# Mutating a nanobody against a tail assembly chaperone

Target, a tail assembly chaperone: MAYQIKLNIKGETCVFTRNGEPTLRDTTNALKVQQQQLRMLNRKDGPSNDDYDENEKNLAKFAVDFWKNQFTTDDVVDGSSISLKSLDSINDAIGDSLSDGEEDKKDTAKKSPKRTSKKPLATLTTSTKQGSLKATD

Starting nanobody, numbered sequentially rather than by an antibody scheme: EVQLVESGGGLVQAGGSLRLFCAASGFRVRNRNVAWLRQAPGKRREWVALIALLDIPLYAKSVKDRFTISRDNAKNTVSLQMNSLKPEDTAIYFCAKETILLPGEYDSWGQGTQVTVSS

Predicted starting complex, target first:
């Protein structure tokens, strides 16, 4: 899997490529971005200036680590633009870092031998554990 | 080019249920926060629900426990199940894509679908 980002650095459009699938480090950095953004969404009066600063920092750190330190955090902050789709590239990398590679698969209904454990209620499910299930809500 | 198309609106009696769908193209719903907003006549557009990465849902207080947001990554859709509908839920419902840099800000919108709840 190859990921590209375009940045304007010192007046030049630069293209950087990352090969390979997201690593645990990339997933951890993506979770930090998401956690901060969920906090911003949960603020009663909207995000503070500090929230926007932290969000920017987390995105830049994710991008630098994801693209293997080919550029700096300042390069991300100052060189990203809508016309280069820099933020879309970062957003796609974050999403892939969180998704376990399940993308566009059509395995919605699977007739495997399913063993419904007793009474699954509304719950978050991480279902790698077959057979045993807690009744909870 | 990003596009969002809402469907599933209609007329329903109070206490009833309706399911809205948002079909997305030009981006993967798995990789973006997607929201439902609504606008009643003469009022400003208000946020209703959002589904974040890892399928984490957030709801406005007025719809919590009655509405359920979900996504179908294979069909690239987001849906809003609306139960126990009230006349005050009457509005045009819009699907919107949030930017990653500006949580709570939306950079793409659909045209909306009308939901009318009669008493």
């Amino acid at each position: 899997m190859a990921y590209q980002i375009k940045l304007n650095i010192k007046g030049e459009t630069c293209v950087f490529t990352r090969n390979g699938e997201p690593t645990l480090r990339d997933t951890t950095n993506a979770l930090k971005v998401q956690q901060q953004q969920l906090r911003m969404l949960n603020r009663k009066d909207g995000p503070s200036n500090d929230d926007y600063d932290e969000n920017e920092k987390n995105l830049a750190k994710f991008a630098v680590d994801f693209w293997k330190n080919q550029f700096t955090t300042d390069d991300v902050v100052d060189g990203s633009s809508i016309s280069l789709k820099s933020l879309d590239s970062i957003n796609d990398a974050i999403g892939d870092s969180l998704s376990d590679g399940e993308e566009d698969k059509k395995d919605t209904a699977k007739k495997s031998p399913k063993r419904t454990s007793k009474k699954p209620l509304a719950t978050l499910t991480t279902s790698t554990k077959q057979g045993s299930l807690k009744a909870t809500d | 080019e990003v596009q969002l198309v809402e469907s599933g609106g209609g007329l329903v009696q109070a206490g009833g249920s309706l399911r809205l769908f948002c079909a997305a193209s030009g981006f993967r719903v798995r990789n973006r926060n997607v929201a439902w907003l609504r606008q009643a006549p003469g009022k400003r557009r208000e946020w209703v629900a959002l589904i974040a990465l890892l399928d984490i849902p957030l709801y406005a207080k007025s719809v919590k426990d009655r509405f359920t947001i979900s996504r179908d990554n294979a069909k690239n859709t987001v849906s809003l199940q609306m139960n126990s509908l009230k006349p005050e839920d009457t509005a045009i419902y819009f699907c919107a894509k949030e930017t990653i840099l500006l949580p709570g800000e939306y950079d793409s919108w659909g045209q909306g679908t009308q939901v009318t709840v009669s008493s």

Every structure and binding outcome here is computed, not measured.

## 1. p.Leu58Ser

The starting nanobody is the first parent, and its Leu58, in CDR2, rests against target Leu41. With serine there, computed binding goes down. No reliable pose emerges, but a small polar side chain probably cannot replace the hydrophobic contact between two leucines.

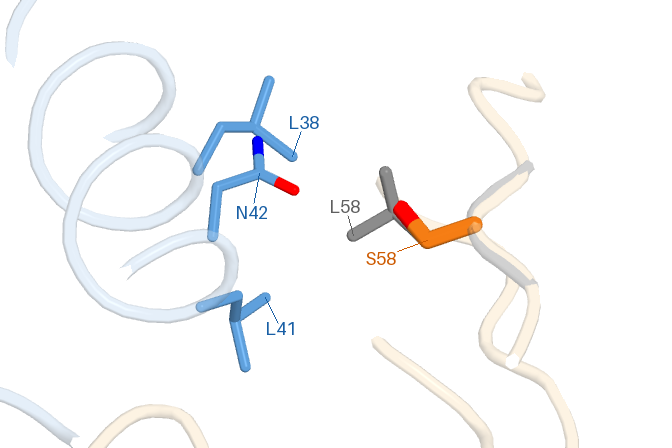
p.Leu58Ser laid onto the parent's pose, with the old side chain gray, the new one orange, and target Leu38, Leu41 and Asn42 blue. These views use one predicted model apiece and draw its polar contacts as dashes; a bond that most other predictions lack is treated as absent in the text.

## 2. p.Ile100Leu

In CDR3, Ile100 touches target Leu59 and Asn91 and makes a backbone hydrogen bond to Gln37. Computed binding holds level with leucine, so the parent stays. The pose shifts, and Leu100 meets target Leu87, Asp88 and Asn91, apparently an even exchange of contacts.

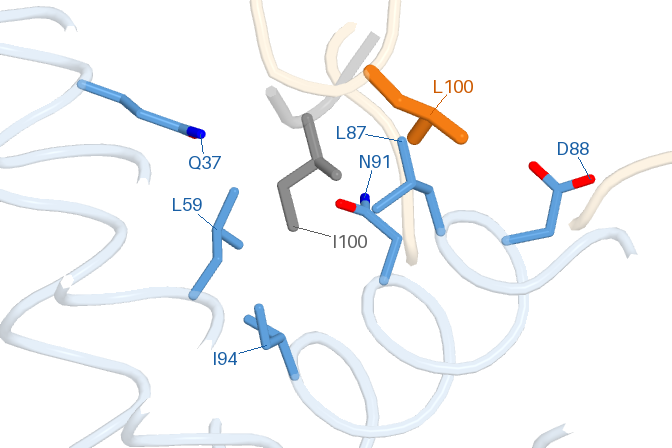
p.Ile100Leu among target Gln37, Leu59, Leu87, Asp88 and Asn91.

## 3. p.Ile56Tyr

Ile56 of CDR2 only grazes target Gln34 and Leu38. Tyrosine leaves computed binding about the same and is not kept. It settles against target Leu38 in a shifted pose, but the closer contact seems to add little.

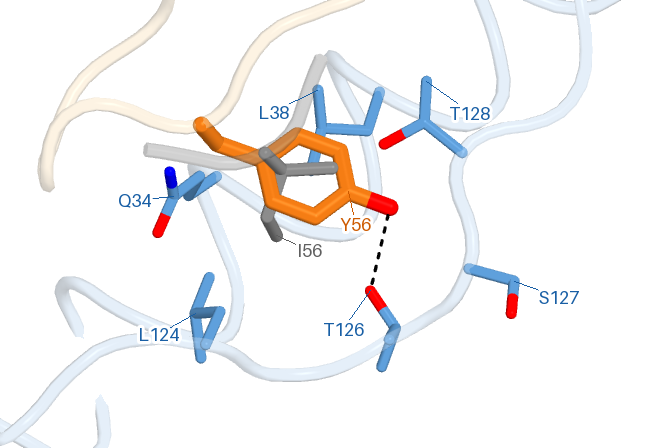
p.Ile56Tyr beside target Gln34 and Leu38.

## 4. p.Gly104Phe

Gly104, in CDR3, makes faint contact with target Leu41. Computed binding goes down with phenylalanine, and the complex cannot be modelled with confidence. The ring may lack room, or the loop may need glycine's backbone flexibility.

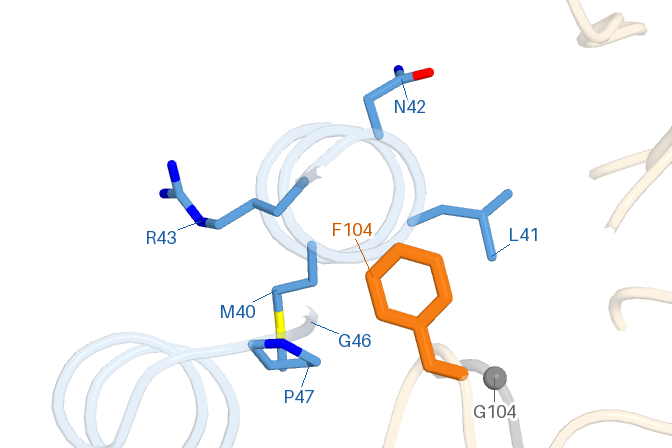
p.Gly104Phe near target Met40, Leu41 and Asn42.

## 5. p.Asn33Tyr

Asn33 of CDR1 just reaches target Leu41. With tyrosine, computed binding goes up sharply, and this design becomes the parent.

Tyr33 lies against target Gln34, Gln37 and Leu41 and hydrogen-bonds to Gln37. As the pose shifts, binder Leu53 gains packing against target Gln34, and binder Ile56 against target Leu38. Tyrosine probably suits this partly polar, partly hydrophobic helix face because it offers both a broad ring and a hydroxyl group.

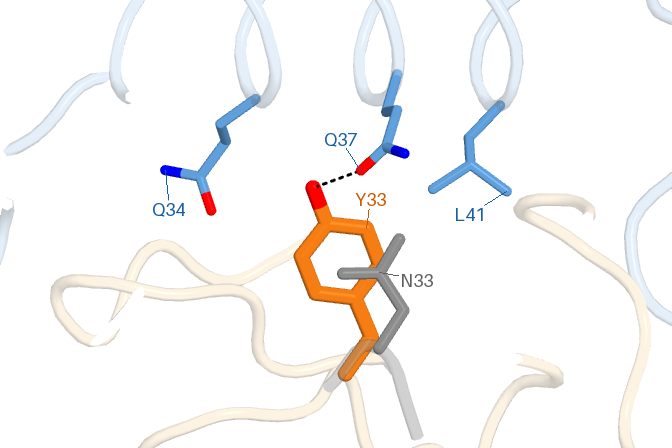
p.Asn33Tyr with target Gln34, Gln37 and Leu41.

## 6. p.Arg32Gln and p.Tyr106Asn

Arg32, in CDR1, forms salt bridges with target Asp88 and Asp92 and leans on Asn91, while Tyr106 in CDR3 has no lasting target contact. Computed binding goes down for the pair, and both mutations are dropped.

In the shifted pose, Gln32 only brushes target Asn91, Asn106 finds no steady partner, and binder Asn31 loses its hold on target Asp92. The lost CDR1 contacts are a plausible cause, but an effect of position 106 cannot be excluded.

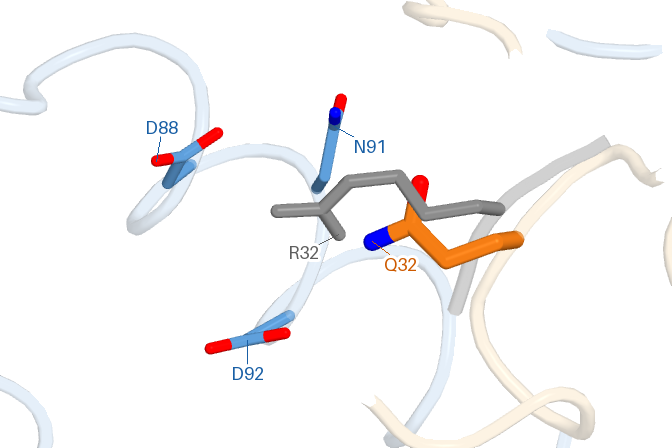
p.Arg32Gln facing target Asp88, Asn91 and Asp92.

## 7. p.Ile100Leu

In the Tyr33 parent, Ile100 sits against target Leu87. Computed binding is essentially unchanged by leucine, and isoleucine stays. The pose moves, placing Leu100 against target Asn91. Binder Arg30 gains contact with target Ser99 while binder Asn31 loses its hydrogen bond to target Asp92, changes that may cancel.

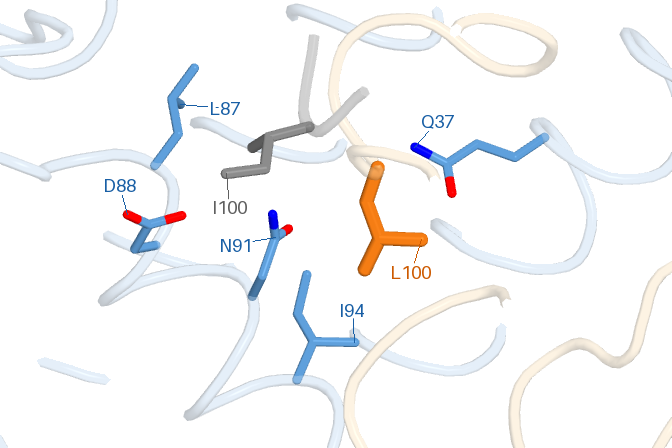
p.Ile100Leu near target Leu87, Asp88 and Asn91.

## 8. p.Arg32His

The parent's Arg32 pairs with target Asp88 and Asp92 and touches Asn91. With histidine, computed binding holds steady, and the parent is retained.

Both salt bridges disappear as the pose shifts, but His32 packs against target Asn91 and hydrogen-bonds to it. Binder Asn31 trades its contacts with target Asp92 for hydrogen bonds to Asn91 and Asp96. The salt bridges thus seem replaceable when other polar contacts form, which does not happen in design 6.

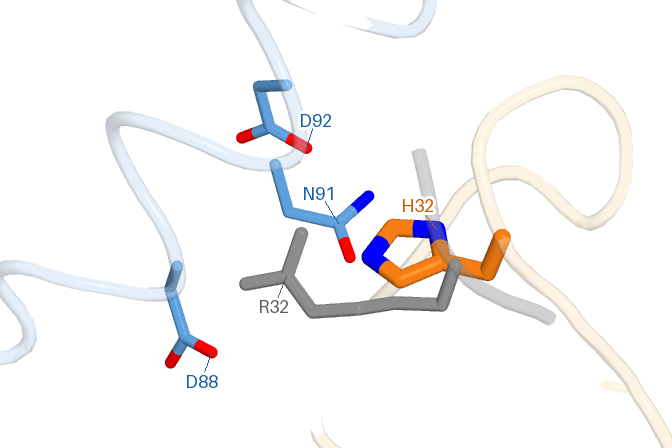
p.Arg32His facing target Asp88, Asn91 and Asp92.

## 9. p.Arg30Thr

Arg30 of CDR1 makes salt bridges with target Asp96 and Asp104 and a hydrogen bond to Ser99. Threonine leaves computed binding about where it was and is not adopted. Thr30 has no persistent target contact, so the contacts alone do not explain the result. Perhaps arginine's charge pairs barely repay the cost of shedding water.

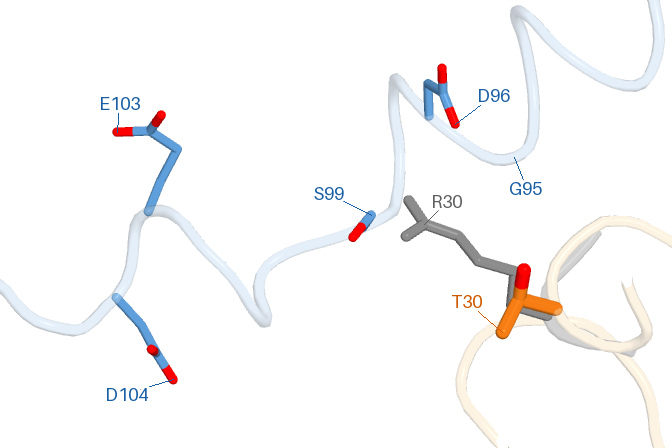
p.Arg30Thr with target Asp96, Ser99 and Asp104.

## 10. p.Ala52Leu

Ala52, in CDR2, lightly touches target Gln34 and Leu38. Computed binding goes up with leucine, which joins Tyr33 in the new parent.

Leu52 presses against target Gln34 in an adjusted pose. Binder Arg30 gains a salt bridge with target Asp100, while binder Asn31 loses its hydrogen bond to target Asp92 and binder Ile56 its packing against target Leu38. The larger side chain probably fills space that alanine leaves beside the helix.

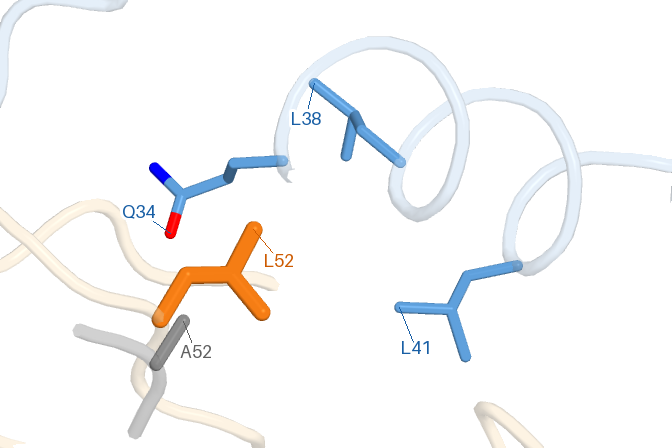
p.Ala52Leu beside target Gln34, Leu38 and Leu41.

## 11. p.Leu54Met and p.Leu102Arg

Leu54 of CDR2 contacts target Leu98, and Leu102 of CDR3 has no stable target contact in this parent. Computed binding goes up, and both mutations are carried forward.

Met54 reaches target Leu31 as well as Leu98, and Arg102 lies against target Tyr52. Binder Ile100 gains a backbone hydrogen bond to target Asn55 and contact with Leu59, while binder Arg30 loses its bridge to target Asp100. Flexible methionine may span the two leucines, and arginine often pairs well with aromatic rings, but this design cannot divide the credit.

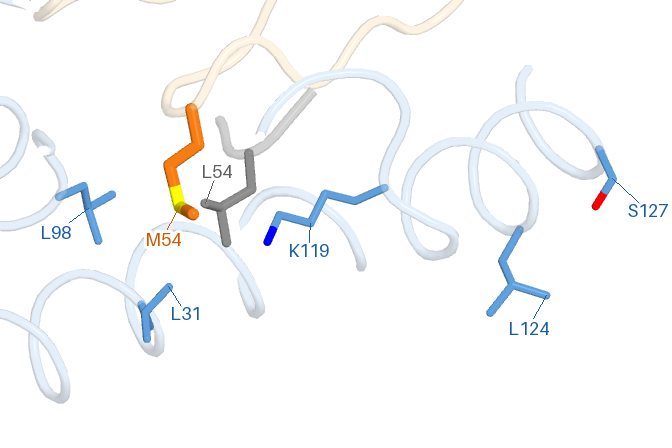
p.Leu54Met with target Leu31 and Leu98.

## 12. p.Leu58Asp

Binder Leu58 now rests on target Leu38. With aspartate, computed binding goes down steeply, so leucine stays. The pose shifts, Asp58 merely skims target Asn42, Leu124, Thr126 and Ser127, and binder Trp47 and Leu50 lose target Leu133 and Leu41, respectively. Together with design 1, this suggests that position 58 needs a hydrophobic side chain.

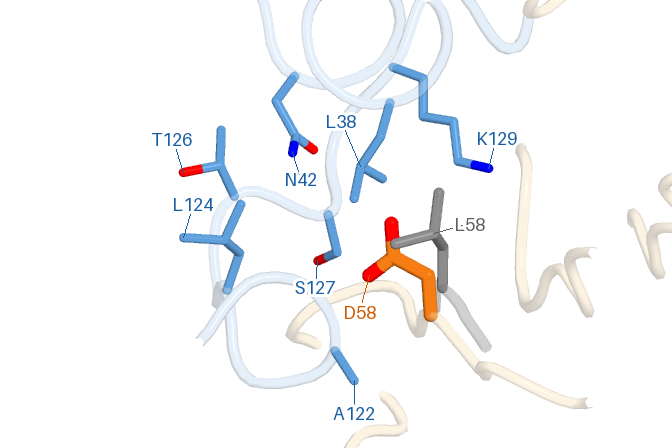
p.Leu58Asp among target Leu38, Asn42, Leu124, Thr126 and Ser127.

## 13. p.Tyr33Pro

Binder Tyr33 packs against target Gln34 and Gln37 and hydrogen-bonds to both. Computed binding goes down by a wide margin with proline, and no dependable pose is found. Losing the ring and hydroxyl probably removes an anchor, and proline may also distort the backbone.

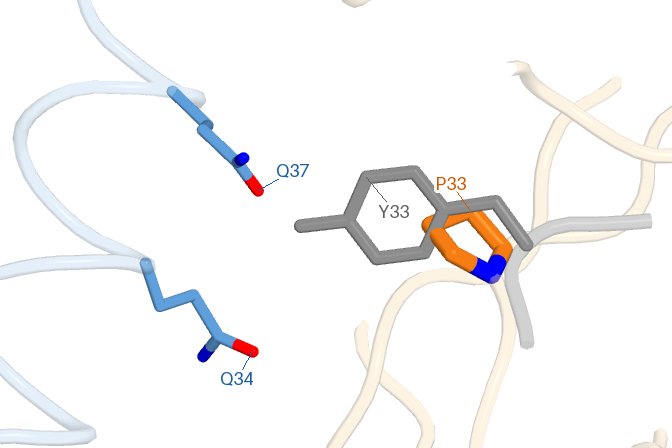
p.Tyr33Pro with target Gln34 and Gln37.

## 14. p.Arg102Gly

The parent's Arg102 contacts target Tyr52. When glycine replaces it, computed binding goes down. In the altered pose, Gly102 scarcely touches target Asn55, and binder Ile100 loses its backbone hydrogen bond to that residue, although binder Arg32 gains a bond to the backbone of target Asp88. Arginine may both supply the tyrosine contact and keep CDR3 steadier than glycine can.

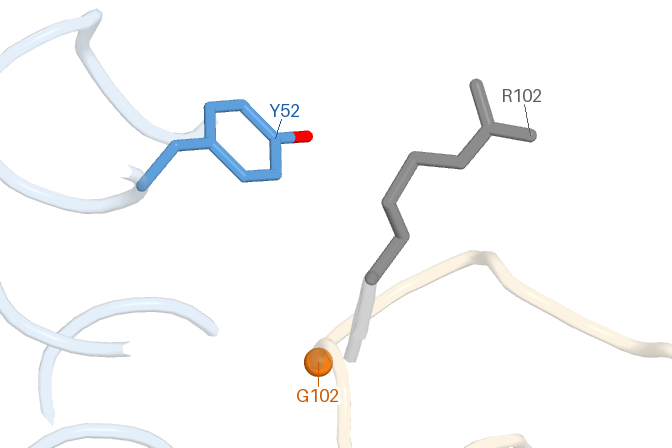
p.Arg102Gly beside target Tyr52.

## 15. p.Tyr33Asn and p.Leu52Ala

These mutations restore two starting residues, replacing Tyr33, which engages target Gln34 and Gln37, and Leu52, which touches target Gln34 and Leu38. Computed binding goes down, and the parent stands.

Asn33 has no consistent contact, and Ala52 hardly reaches the helix. The pose shifts, with binder Leu53 and Leu58 losing their packing against target Gln34 and Leu38, respectively. This agrees with designs 5 and 10 and suggests that the larger pair also helps seat neighbouring residues.

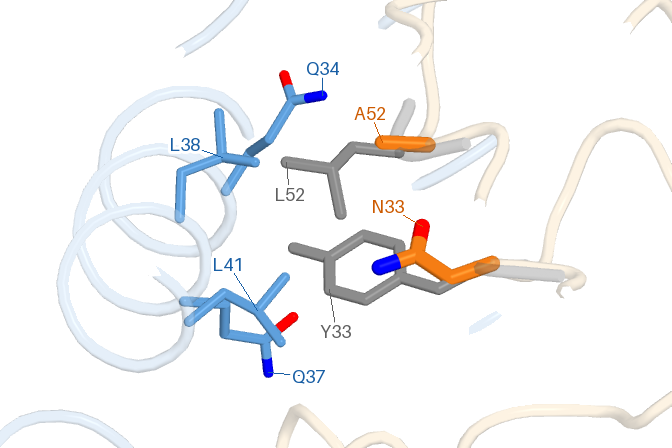
p.Tyr33Asn and p.Leu52Ala along target Gln34, Gln37, Leu38 and Leu41.

## 16. p.Thr99Asn and p.Ile100Leu

In CDR3, Thr99 has no regular target partner, while Ile100 touches target Leu59, Leu87 and Asn91 and makes backbone hydrogen bonds to Gln37 and Asn55. Computed binding stays level, and neither mutation is kept.

Despite a shift in pose, Leu100 preserves all these contacts. Asn99 remains unengaged, and binder Arg30 gains contact with target Glu103. As in designs 2 and 7, either hydrophobic isomer seems to serve at position 100.

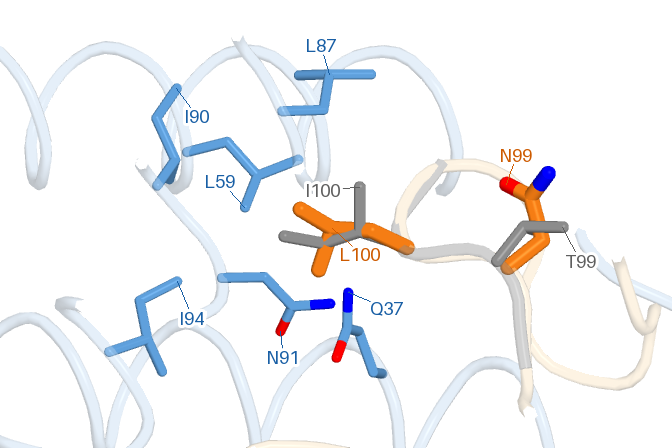
p.Thr99Asn and p.Ile100Leu with target Gln37, Leu59, Leu87 and Asn91.

## 17. p.Pro103Val

Pro103 of CDR3 nestles against target Gln37, Met40 and Leu41. With valine, computed binding goes down, and proline stays. Val103 touches the same residues, but the pose moves, and binder Trp47 and Arg102 lose target Leu133 and Tyr52, respectively. Proline's rigid ring probably holds the loop in a shape that supports contacts elsewhere.

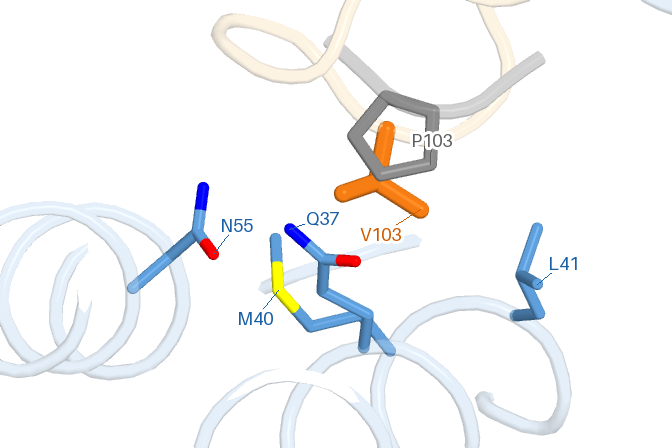
p.Pro103Val beside target Gln37, Met40 and Leu41.

## What the predictions favor

The best overall is design 11, which carries p.Asn33Tyr, p.Ala52Leu, p.Leu54Met and p.Leu102Arg. Its computed binding is far above that of the starting nanobody, and its interface is predicted with confidence.

Final sequence: EVQLVESGGGLVQAGGSLRLFCAASGFRVRNRYVAWLRQAPGKRREWVALILLMDIPLYAKSVKDRFTISRDNAKNTVSLQMNSLKPEDTAIYFCAKETILRPGEYDSWGQGTQVTVSS

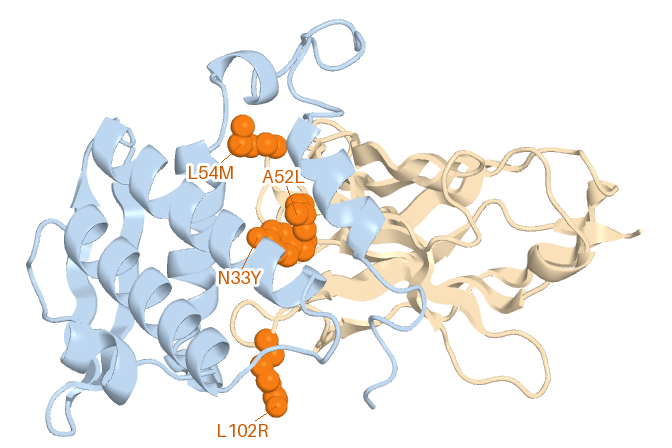
The final complex, with the target pale blue, the binder pale orange, and side chains that differ from the start as orange spheres.

The predictions chiefly favor close packing along the target helix from Leu31 to Leu41. On the binder, this means tyrosine at 33 for packing and hydrogen bonds, leucine rather than alanine at 52, a hydrophobic side chain at 58 and proline at 103.

In CDR3, isoleucine and leucine serve equally at 100, near target Leu87 and Asn91, and arginine is preferred to glycine at 102, opposite target Tyr52. In CDR2, Met54 links target Leu31 and Leu98, although its own contribution is never isolated.

CDR1 meets the target's acidic residues, yet its salt bridges appear less decisive: binder position 30 tolerates threonine, and 32 tolerates a hydrogen-bonding histidine. The binder changes that the predictions disfavor are serine or aspartate at 58, proline or asparagine at 33, glycine at 102, valine at 103, phenylalanine at 104, and glutamine at 32 combined with asparagine at 106.